# Nanobody substitutions against a Granulicella KH domain-containing protein

Target, a KH domain-containing protein from a Granulicella species: MEHSKDIADAITTLIKLMVDHPEGVRVECVPITDGSSLRISVDAADIGKVIGKQGRTARSLRILVTAMGMASKQRISLDIQE

Starting nanobody (VHH): EVQLVESGGGLVQAGGSLRLSCAASGSISSIDKMGWYRQAPGKQRVVVASIYSDGDPYYSNSVKGRFTISRDNAKNTVYLQMNSLKPEDTAVYYCWLETVFGREYWGQGTQVTVSS

Here is the predicted structure of the unmutated complex.
């Protein structure tokens, strides 16, 4: 299993704990130059929980996946679907 | 749609200063990070400086202490004050931003030329 799959699974678990509708959480790995993009979908009612006030929750998630990607020498980004 | 418009580039003598500006317009979801990249002839595009919406800046080692990044959140505008310019700073400078959703947008670039 690719290291990016493990990161996607970890992020999926985190997001499910943050939202009212965990059954609506989807995380897809999409290849990009030098790594992967994690495309995140959640229930429309939960978008605000994932973004957070002034985007600070989304920023924290991006910092975490960037750190995880550095450990595996991959570029990992987050693309939150509206 | 989001549009980024750079200004302030030009020709300057070594040791001189320039101030770049970039205004973002259009249907912009919340902007998280704005900044500047540059690409010298035959080189890869590399980060120069960036700044979060709360004012937390980053500088590449090659410009630290000489360049200052700032932003005006009310105007969705980022600035780069470039002091003590060197011929090595000659490049096309690109404005860039990233939204809280992770969408990236790029300007068309502005040429900065530093003569010795």
């Amino acid at each position: 299993m690719e290291h990016s799959k493990d990161i996607a699974d970890a992020i999926t678990t985190l997001i499910k704990l943050m939202v009212d509708h965990p059954e609506g959480v989807r995380v897809e790995c999409v290849p990009i130059t030098d790594g992967s993009s994690l495309r995140i979908s959640v229930d429309a009612a939960d978008i605000g929980k994932v973004i957070g006030k002034q985007g600070r929750t989304a920023r924290s998630l991006r910092i975490l996946v960037t750190a995880m990607g550095m450990a595996s020498k991959q570029r990992i980004s987050l693309d939150i679907q509206e | 749609e989001v549009q980024l418009v750079e200004s302030g580039g030009g020709l300057v003598q070594a040791g001189g200063s320039l101030r770049l500006s970039c205004a973002a317009s259009g249907s912009i979801s919340s902007i998280d990070k704005m900044g500047w990249y540059r690409q010298a002839p035959g080189k890869q595009r590399v980060v120069v400086a960036s700044i979060y919406s709360d004012g937390d800046p980053y500088y590449s080692n090659s410009v630290k202490g000489r360049f200052t990044i700032s932003r005006d959140n009310a105007k969705n505008t980022v600035y780069l004050q470039m002091n003590s310019l060197k011929p090595e700073d000659t490049a096309v400078y690109y404005c860039w931003l990233e939204t809280v959703f992770g969408r990236e947008y790029w300007g068309q670039g502005t040429q900065v030329t530093v003569s010795s």

The site spanned helical residues of the target (I51, R59, R62) and a strand (D79, I80). The nanobody's D32 in CDR1 and Y52, S53 and D54 in CDR2 gathered around target R59. In CDR3, V100 and F101 rested against target I51, and R103 paired with target D79. Residues are numbered sequentially along each chain, not by an antibody scheme.

All structures and binding effects here were computed, and none was measured. Each mutant was built from and compared with the reference, the best design so far, which was initially the starting nanobody.

## Mutant 1

S53→R with R103→S was predicted to be deleterious. Nanobody S53 had hydrogen-bonded to target R59, and R103 had formed a salt bridge with target D79. The mutant had no reliable pose, but removing an attractive charge pair while placing arginine near arginine could explain the decline.

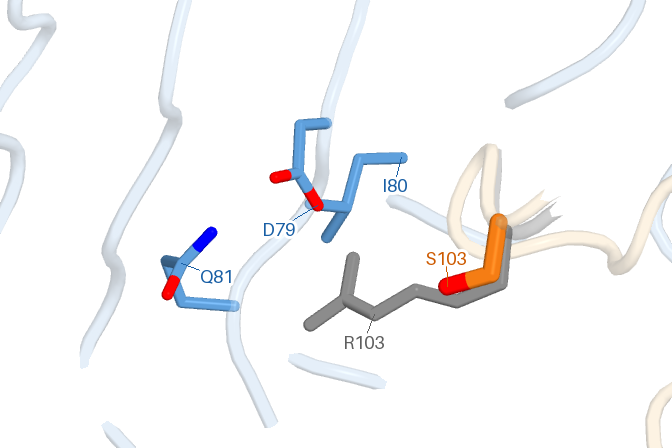
R103→S near target D79, I80 and Q81, with the old side chain gray, the new one orange and target residues blue. In every panel, a dashed line is a polar contact in that particular model; some don't hold up in repeat predictions, and the text doesn't count them.

## Mutant 2

D54→E with F101→V strengthened the modelled interaction. The longer acid in CDR2 kept the salt bridge to target R59. Valine retained packing on target I51 and the backbone hydrogen bond with I80, but gave up phenylalanine's contacts with R62, I47, E82 and the I80 side chain.

Nanobody V100 also lost packing, while D32 gained a salt bridge to target R62, R45 gained one to target D34, and E98 settled against target R62. These gains may have outweighed the lost hydrophobic contact. This mutant became the reference.

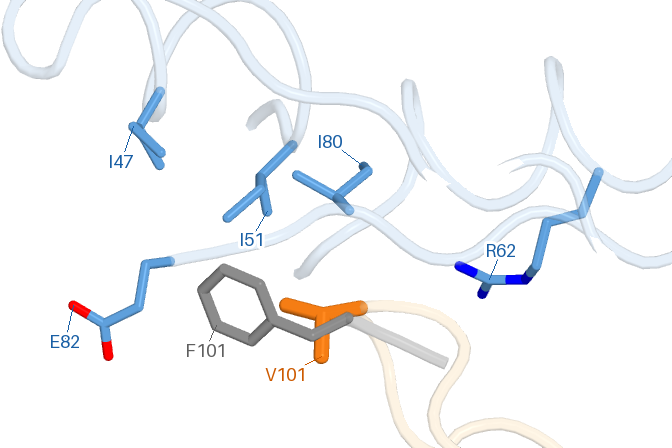
F101→V beside target I47, I51, R62, I80 and E82.

## Mutant 3

V100→P with R103→E was predicted to be strongly deleterious, and no dependable pose emerged. Proline may have distorted the CDR3 backbone where it hydrogen-bonded to target R62, while glutamate would have faced the like charge of target D79.

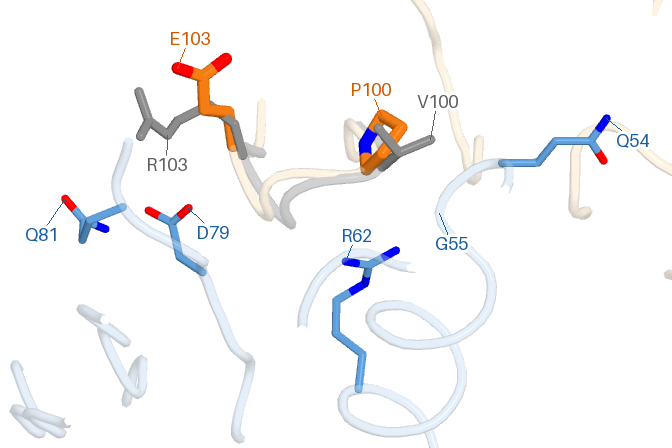
V100→P and R103→E overlaid on the reference pose, near target G55, R62 and D79.

## Mutant 4

With S53→T and E104→L, the modelled interaction became much weaker. Nanobody S53 had only grazed target R59, whereas E104 had formed a salt bridge with target R75, which leucine cannot do. That loss was a plausible cause, although the pose was too uncertain to confirm it.

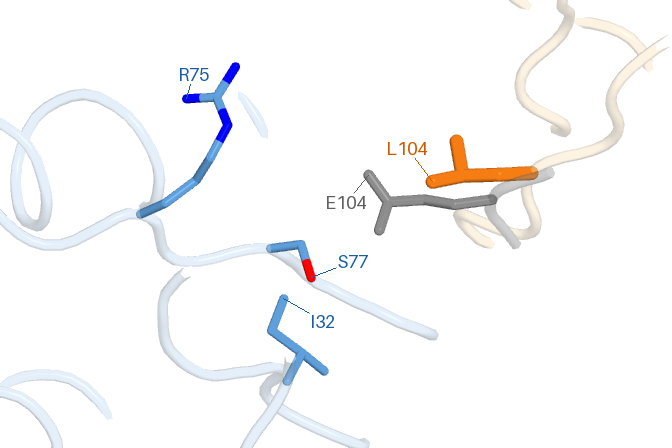
E104→L near target I32, R75 and S77.

## Mutant 5

S53→R with W96→R weakened the modelled interaction. The new R53 hydrogen-bonded to the backbone of target Q54, but R96 lost tryptophan's faint contact with target R75. Nanobody V100 regained packing on target G55, while R45 lost its bridge to target D34 and E98 its packing on target R62. Extra positive charge probably suited this arginine-rich surface poorly.

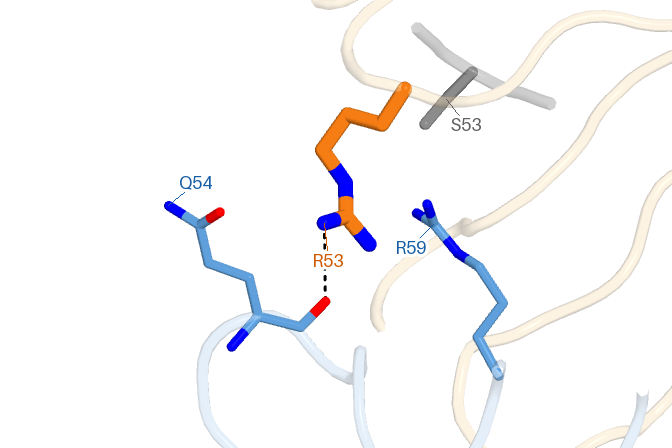
S53→R near target Q54 and R59.

## Mutant 6

The pair Y58→F and E98→Q was predicted to be beneficial. Nanobody position 58 made no lasting target contact with either ring. At the base of CDR3, glutamine still packed against target R62 but gave up glutamate's salt bridge to it. The contacts did not explain the gain, though they suggested that this charge was dispensable. Both substitutions entered the reference.

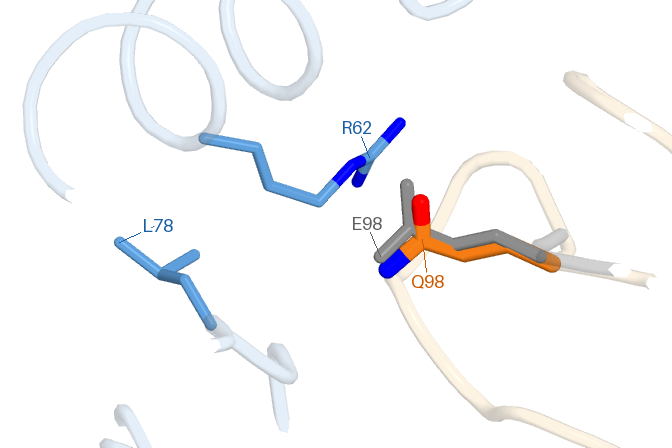
E98→Q beside target R62 and L78.

## Mutant 7

Combining D32→Y and S53→P made the modelled interaction far weaker, with no convincing pose. Nanobody D32 had bridged target R59 and R62, and tyrosine had no negative charge to offer them. Proline may also have strained CDR2 beside target R59.

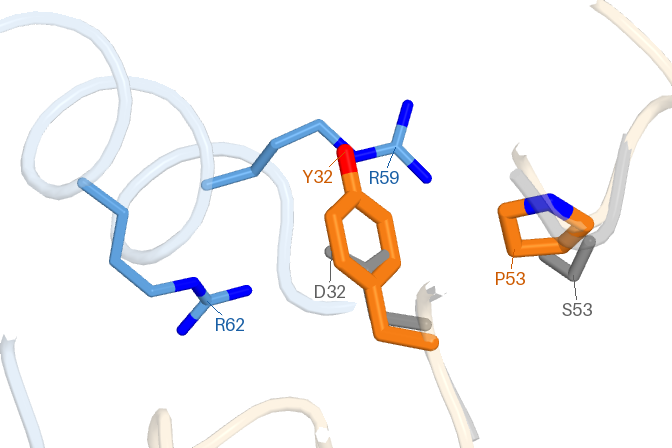
D32→Y and S53→P overlaid on the reference pose, near target R59 and R62.

## Mutant 8

The reversions E54→D and V101→F were predicted to be deleterious. Nanobody E54 had reached both target R56 and R59, whereas the shorter aspartate reached only R59. Phenylalanine recovered its broad hydrophobic contact and its backbone hydrogen bond to target R62, but nanobody D32 and Q98 lost their hold on that arginine. As in the comparison for mutant 2, the design with more packing at position 101 had the poorer prediction, although these two substitutions were never separated.

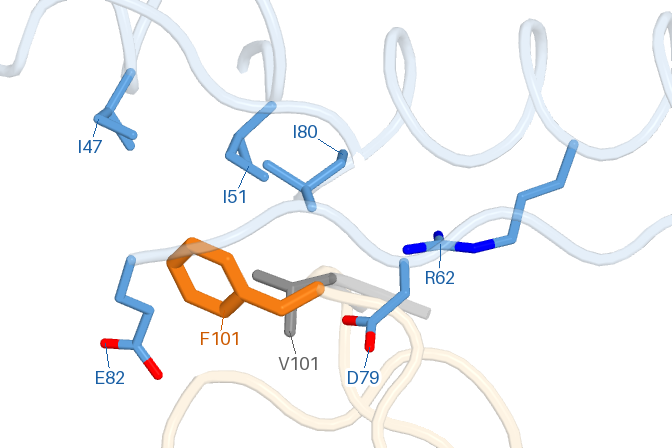
V101→F among target I47, I51, R62, I80 and E82.

## Mutant 9

Q98→E with V100→I was predicted to be neutral. Glutamate restored the salt bridge to target R62, and isoleucine preserved valine's packing on target G55 and backbone hydrogen bond to R62. Framework Y37 also gained a hydrogen bond to target R75. The added contacts brought no net benefit, so the reference stayed.

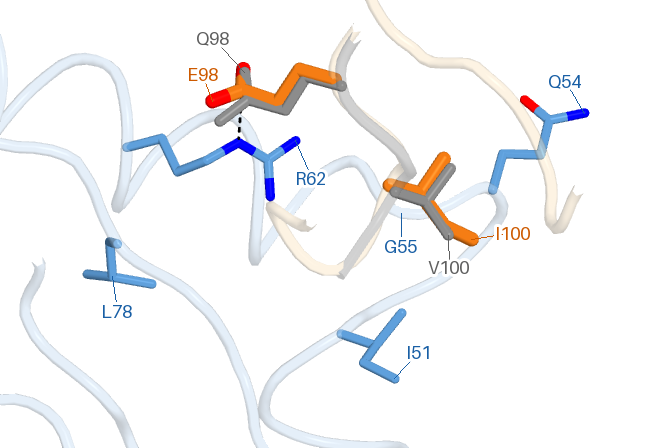
V100→I and Q98→E near target I51, G55 and R62.

## Mutant 10

D32→W with E54→L sharply weakened the modelled interaction. Between them, these nanobody acids had paired with target R56, R59 and R62. Hydrophobic replacements presumably left that positive cluster without enough partners, and the mutant could not be placed reliably.

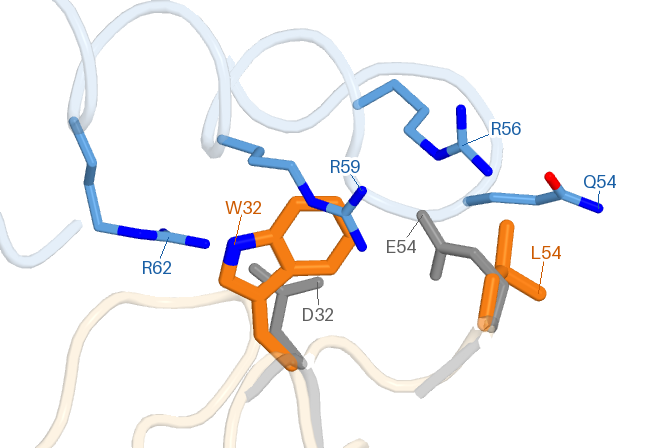
D32→W and E54→L overlaid on the reference pose, near target R56, R59 and R62.

## Mutant 11

For D32→E with S53→Y, the predicted effect was strongly deleterious and the pose uncertain. Charge was conserved this time, but glutamate's extra length may have spoiled the geometry with target R59 and R62. Alternatively, tyrosine may have been too bulky where serine had just brushed R59.

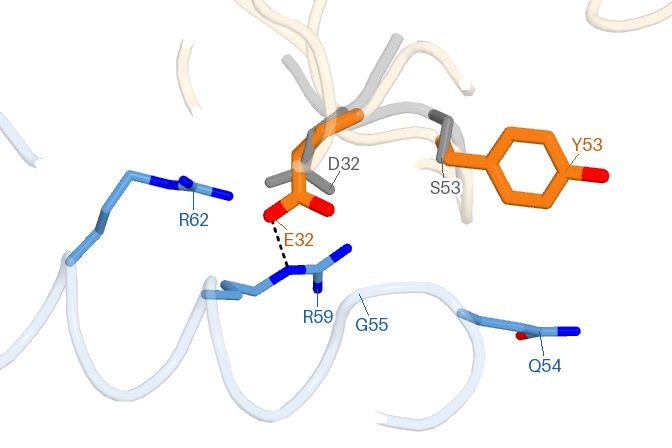
D32→E and S53→Y near target Q54, R59 and R62.

## Mutant 12

S30→R with V101→Y left the modelled interaction essentially unchanged. Arginine in CDR1 skimmed target Q54 and G55, where serine had made no steady contact. Tyrosine kept valine's contacts and added packing on target I80 and E82. An aromatic ring could apparently fit here, but the pair offered no advantage and was not retained.

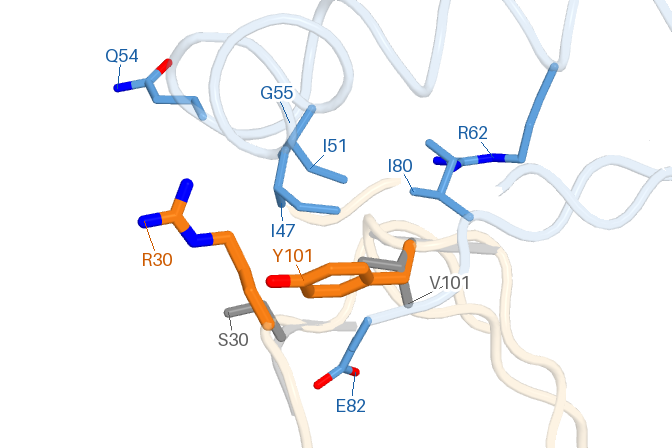
V101→Y and S30→R near target I51, Q54, G55, I80 and E82.

## Mutant 13

G102→T with R103→Y was predicted to be highly deleterious, leaving no trustworthy pose. Nanobody G102 had lain close to target R62, L78 and D79, and R103 had by then only touched D79 lightly. Threonine may have crowded the strand or restricted the loop's backbone, while tyrosine removed a positive charge near an acid.

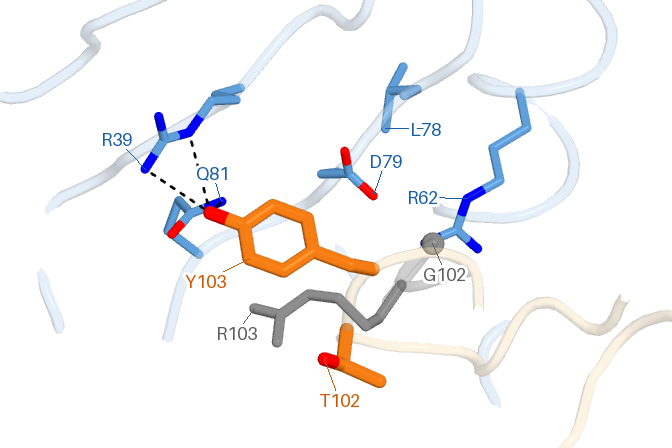
R103→Y and G102→T near target R62, L78 and D79.

## Mutant 14

The modelled interaction was much weaker after D32→G and Y52→K. Glycine removed the acid that had paired with target R59 and R62, and lysine replaced a ring packed against R59 with a like charge. No pose was well supported, but both substitutions plausibly undermined recognition of the same arginine.

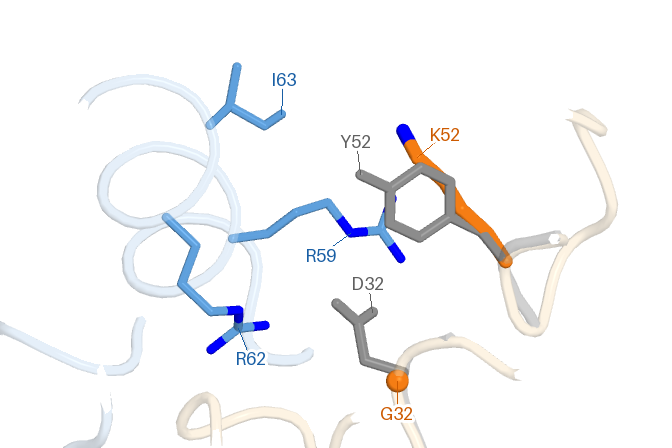
D32→G and Y52→K overlaid on the reference pose, near target R59, R62 and I63.

## Mutant 15

Y52→R with E104→Q was predicted to be severely deleterious, again without a clear pose. Arginine put positive charge where tyrosine had packed on target R59. Glutamine kept the approximate shape of nanobody E104 but could not form its salt bridge to target R75. Either substitution might have been responsible.

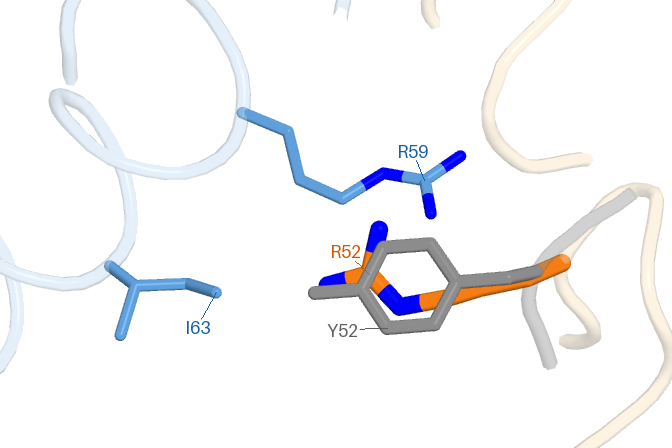
Y52→R beside target R59 and I63.

## Mutant 16

V101→G with E104→L greatly weakened the modelled interaction. Glycine preserved the backbone hydrogen bond with target I80 but had no side chain to pack on I51. Leucine lost the bridge to target R75 and found no other steady partner. Backbone pairing seemed unable to compensate for these losses.

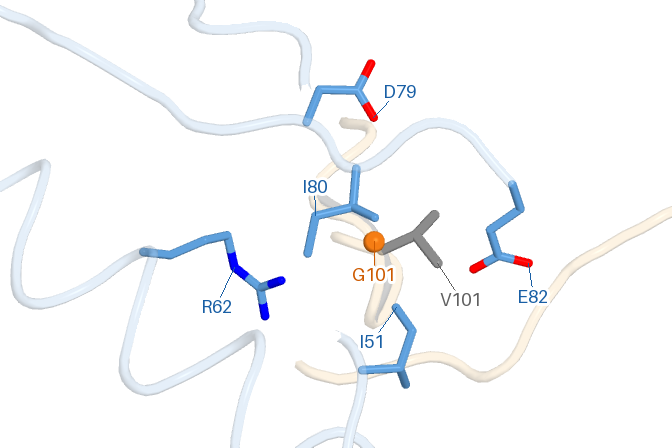
V101→G near target I51, R62, I80 and E82.

## Mutant 17

V101→G with E104→M was predicted to be strongly deleterious. The backbone link to target I80 again survived, while packing on I51 and the bridge to R75 disappeared. Flexible methionine engaged the target no better than leucine had, although the shared glycine prevented assigning the decline to position 104.

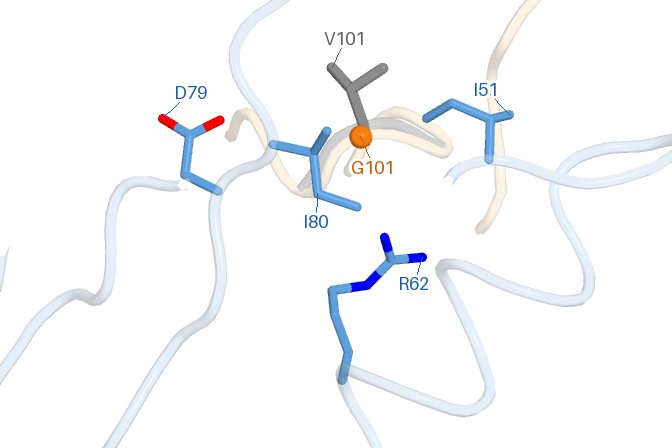
V101→G near target I51, R62, D79 and I80.

## Mutant 18

K33→E with T99→V made the modelled interaction much stronger. Nanobody V99 formed a backbone hydrogen bond to target R62, which threonine had scarcely touched. The backbone pairing with target I80 shifted from nanobody V101 to G102, which also bonded to target R62. Nanobody R103 packed on target D79, while D32 lost its bridge to target R62.

Valine may have favored a better-fitting CDR3 conformation. Position 33 in CDR1 made no steady contact before or after, but its charge reversal may have helped at a distance, given the target's arginines. Neither substitution was tested alone, and both entered the reference.

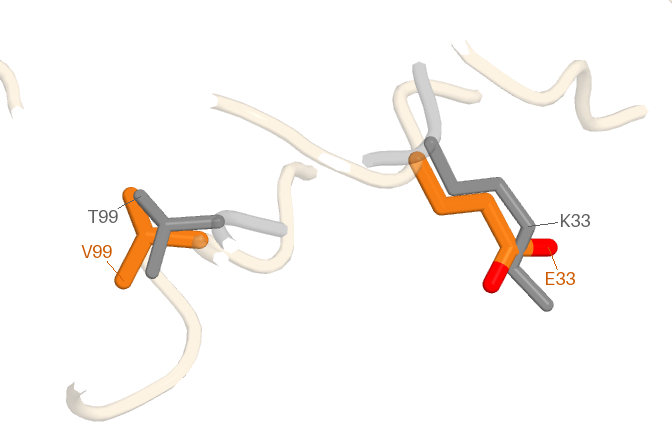
T99→V and K33→E, with no target residue close enough to be drawn.

## Mutant 19

V100→E with V101→Y was predicted to be very deleterious and gave no credible pose. Nanobody V100 had bonded through its backbone to target R62, and V101 had packed on target I51 and E82. Because tyrosine was tolerated in mutant 12, placing glutamate near hydrophobic I51 was the likelier problem, though the rearranged loop may also have had less room for a ring.

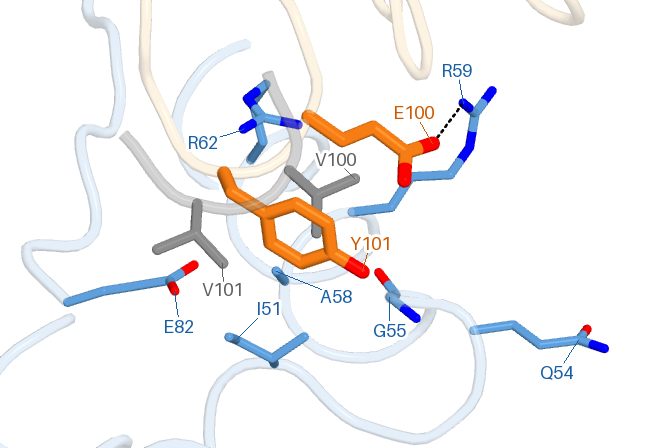
V101→Y and V100→E near target I51, G55, R62 and E82.

## What the predictions favor

The best design was mutant 18, with a confidently modelled interface and much stronger predicted binding than the start. It carried K33→E, D54→E, Y58→F, E98→Q, T99→V and F101→V.

Final nanobody: EVQLVESGGGLVQAGGSLRLSCAASGSISSIDEMGWYRQAPGKQRVVVASIYSEGDPFYSNSVKGRFTISRDNAKNTVYLQMNSLKPEDTAVYYCWLQVVVGREYWGQGTQVTVSS

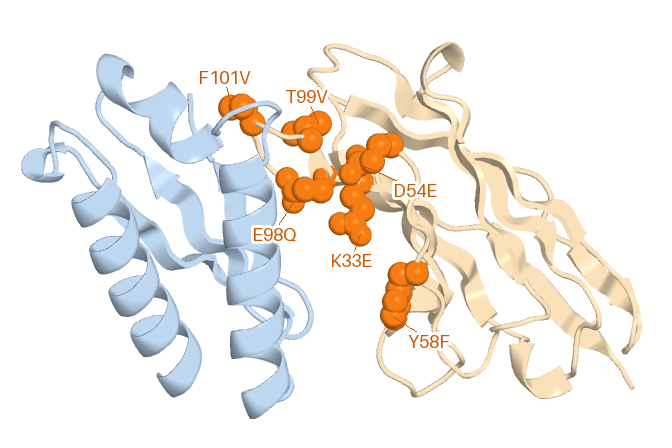
The final complex, with the target pale blue, the nanobody pale orange and the substituted side chains as orange spheres.

Because substitutions came in pairs, preferences at single positions remain inferences. The predictions favor acids facing the target's arginines: nanobody D32 and E54 at R59, and E104 at R75. They also favor an aromatic Y52 against target R59 and a small serine at nanobody position 53. The framework contributed too, with Y37 and W106 meeting target R75 and Q44 resting on target D34.

In CDR3, the favored arrangement holds target R62 through Q98 packing and the backbones of V99, V100 and G102. It calls for modest hydrophobic side chains at 99 to 101, with V101 covering target I51, followed by glycine at 102 to pair with target I80 and arginine at 103 beside target D79.

The predictions argue against removing the interface acids at nanobody positions 32, 54 and 104, adding positive charge at 52, 53 or 96, placing proline at 53 or 100, putting an acid at 100, or stripping the side chain from 101. Extra aromatic bulk at 101 brought no predicted advantage.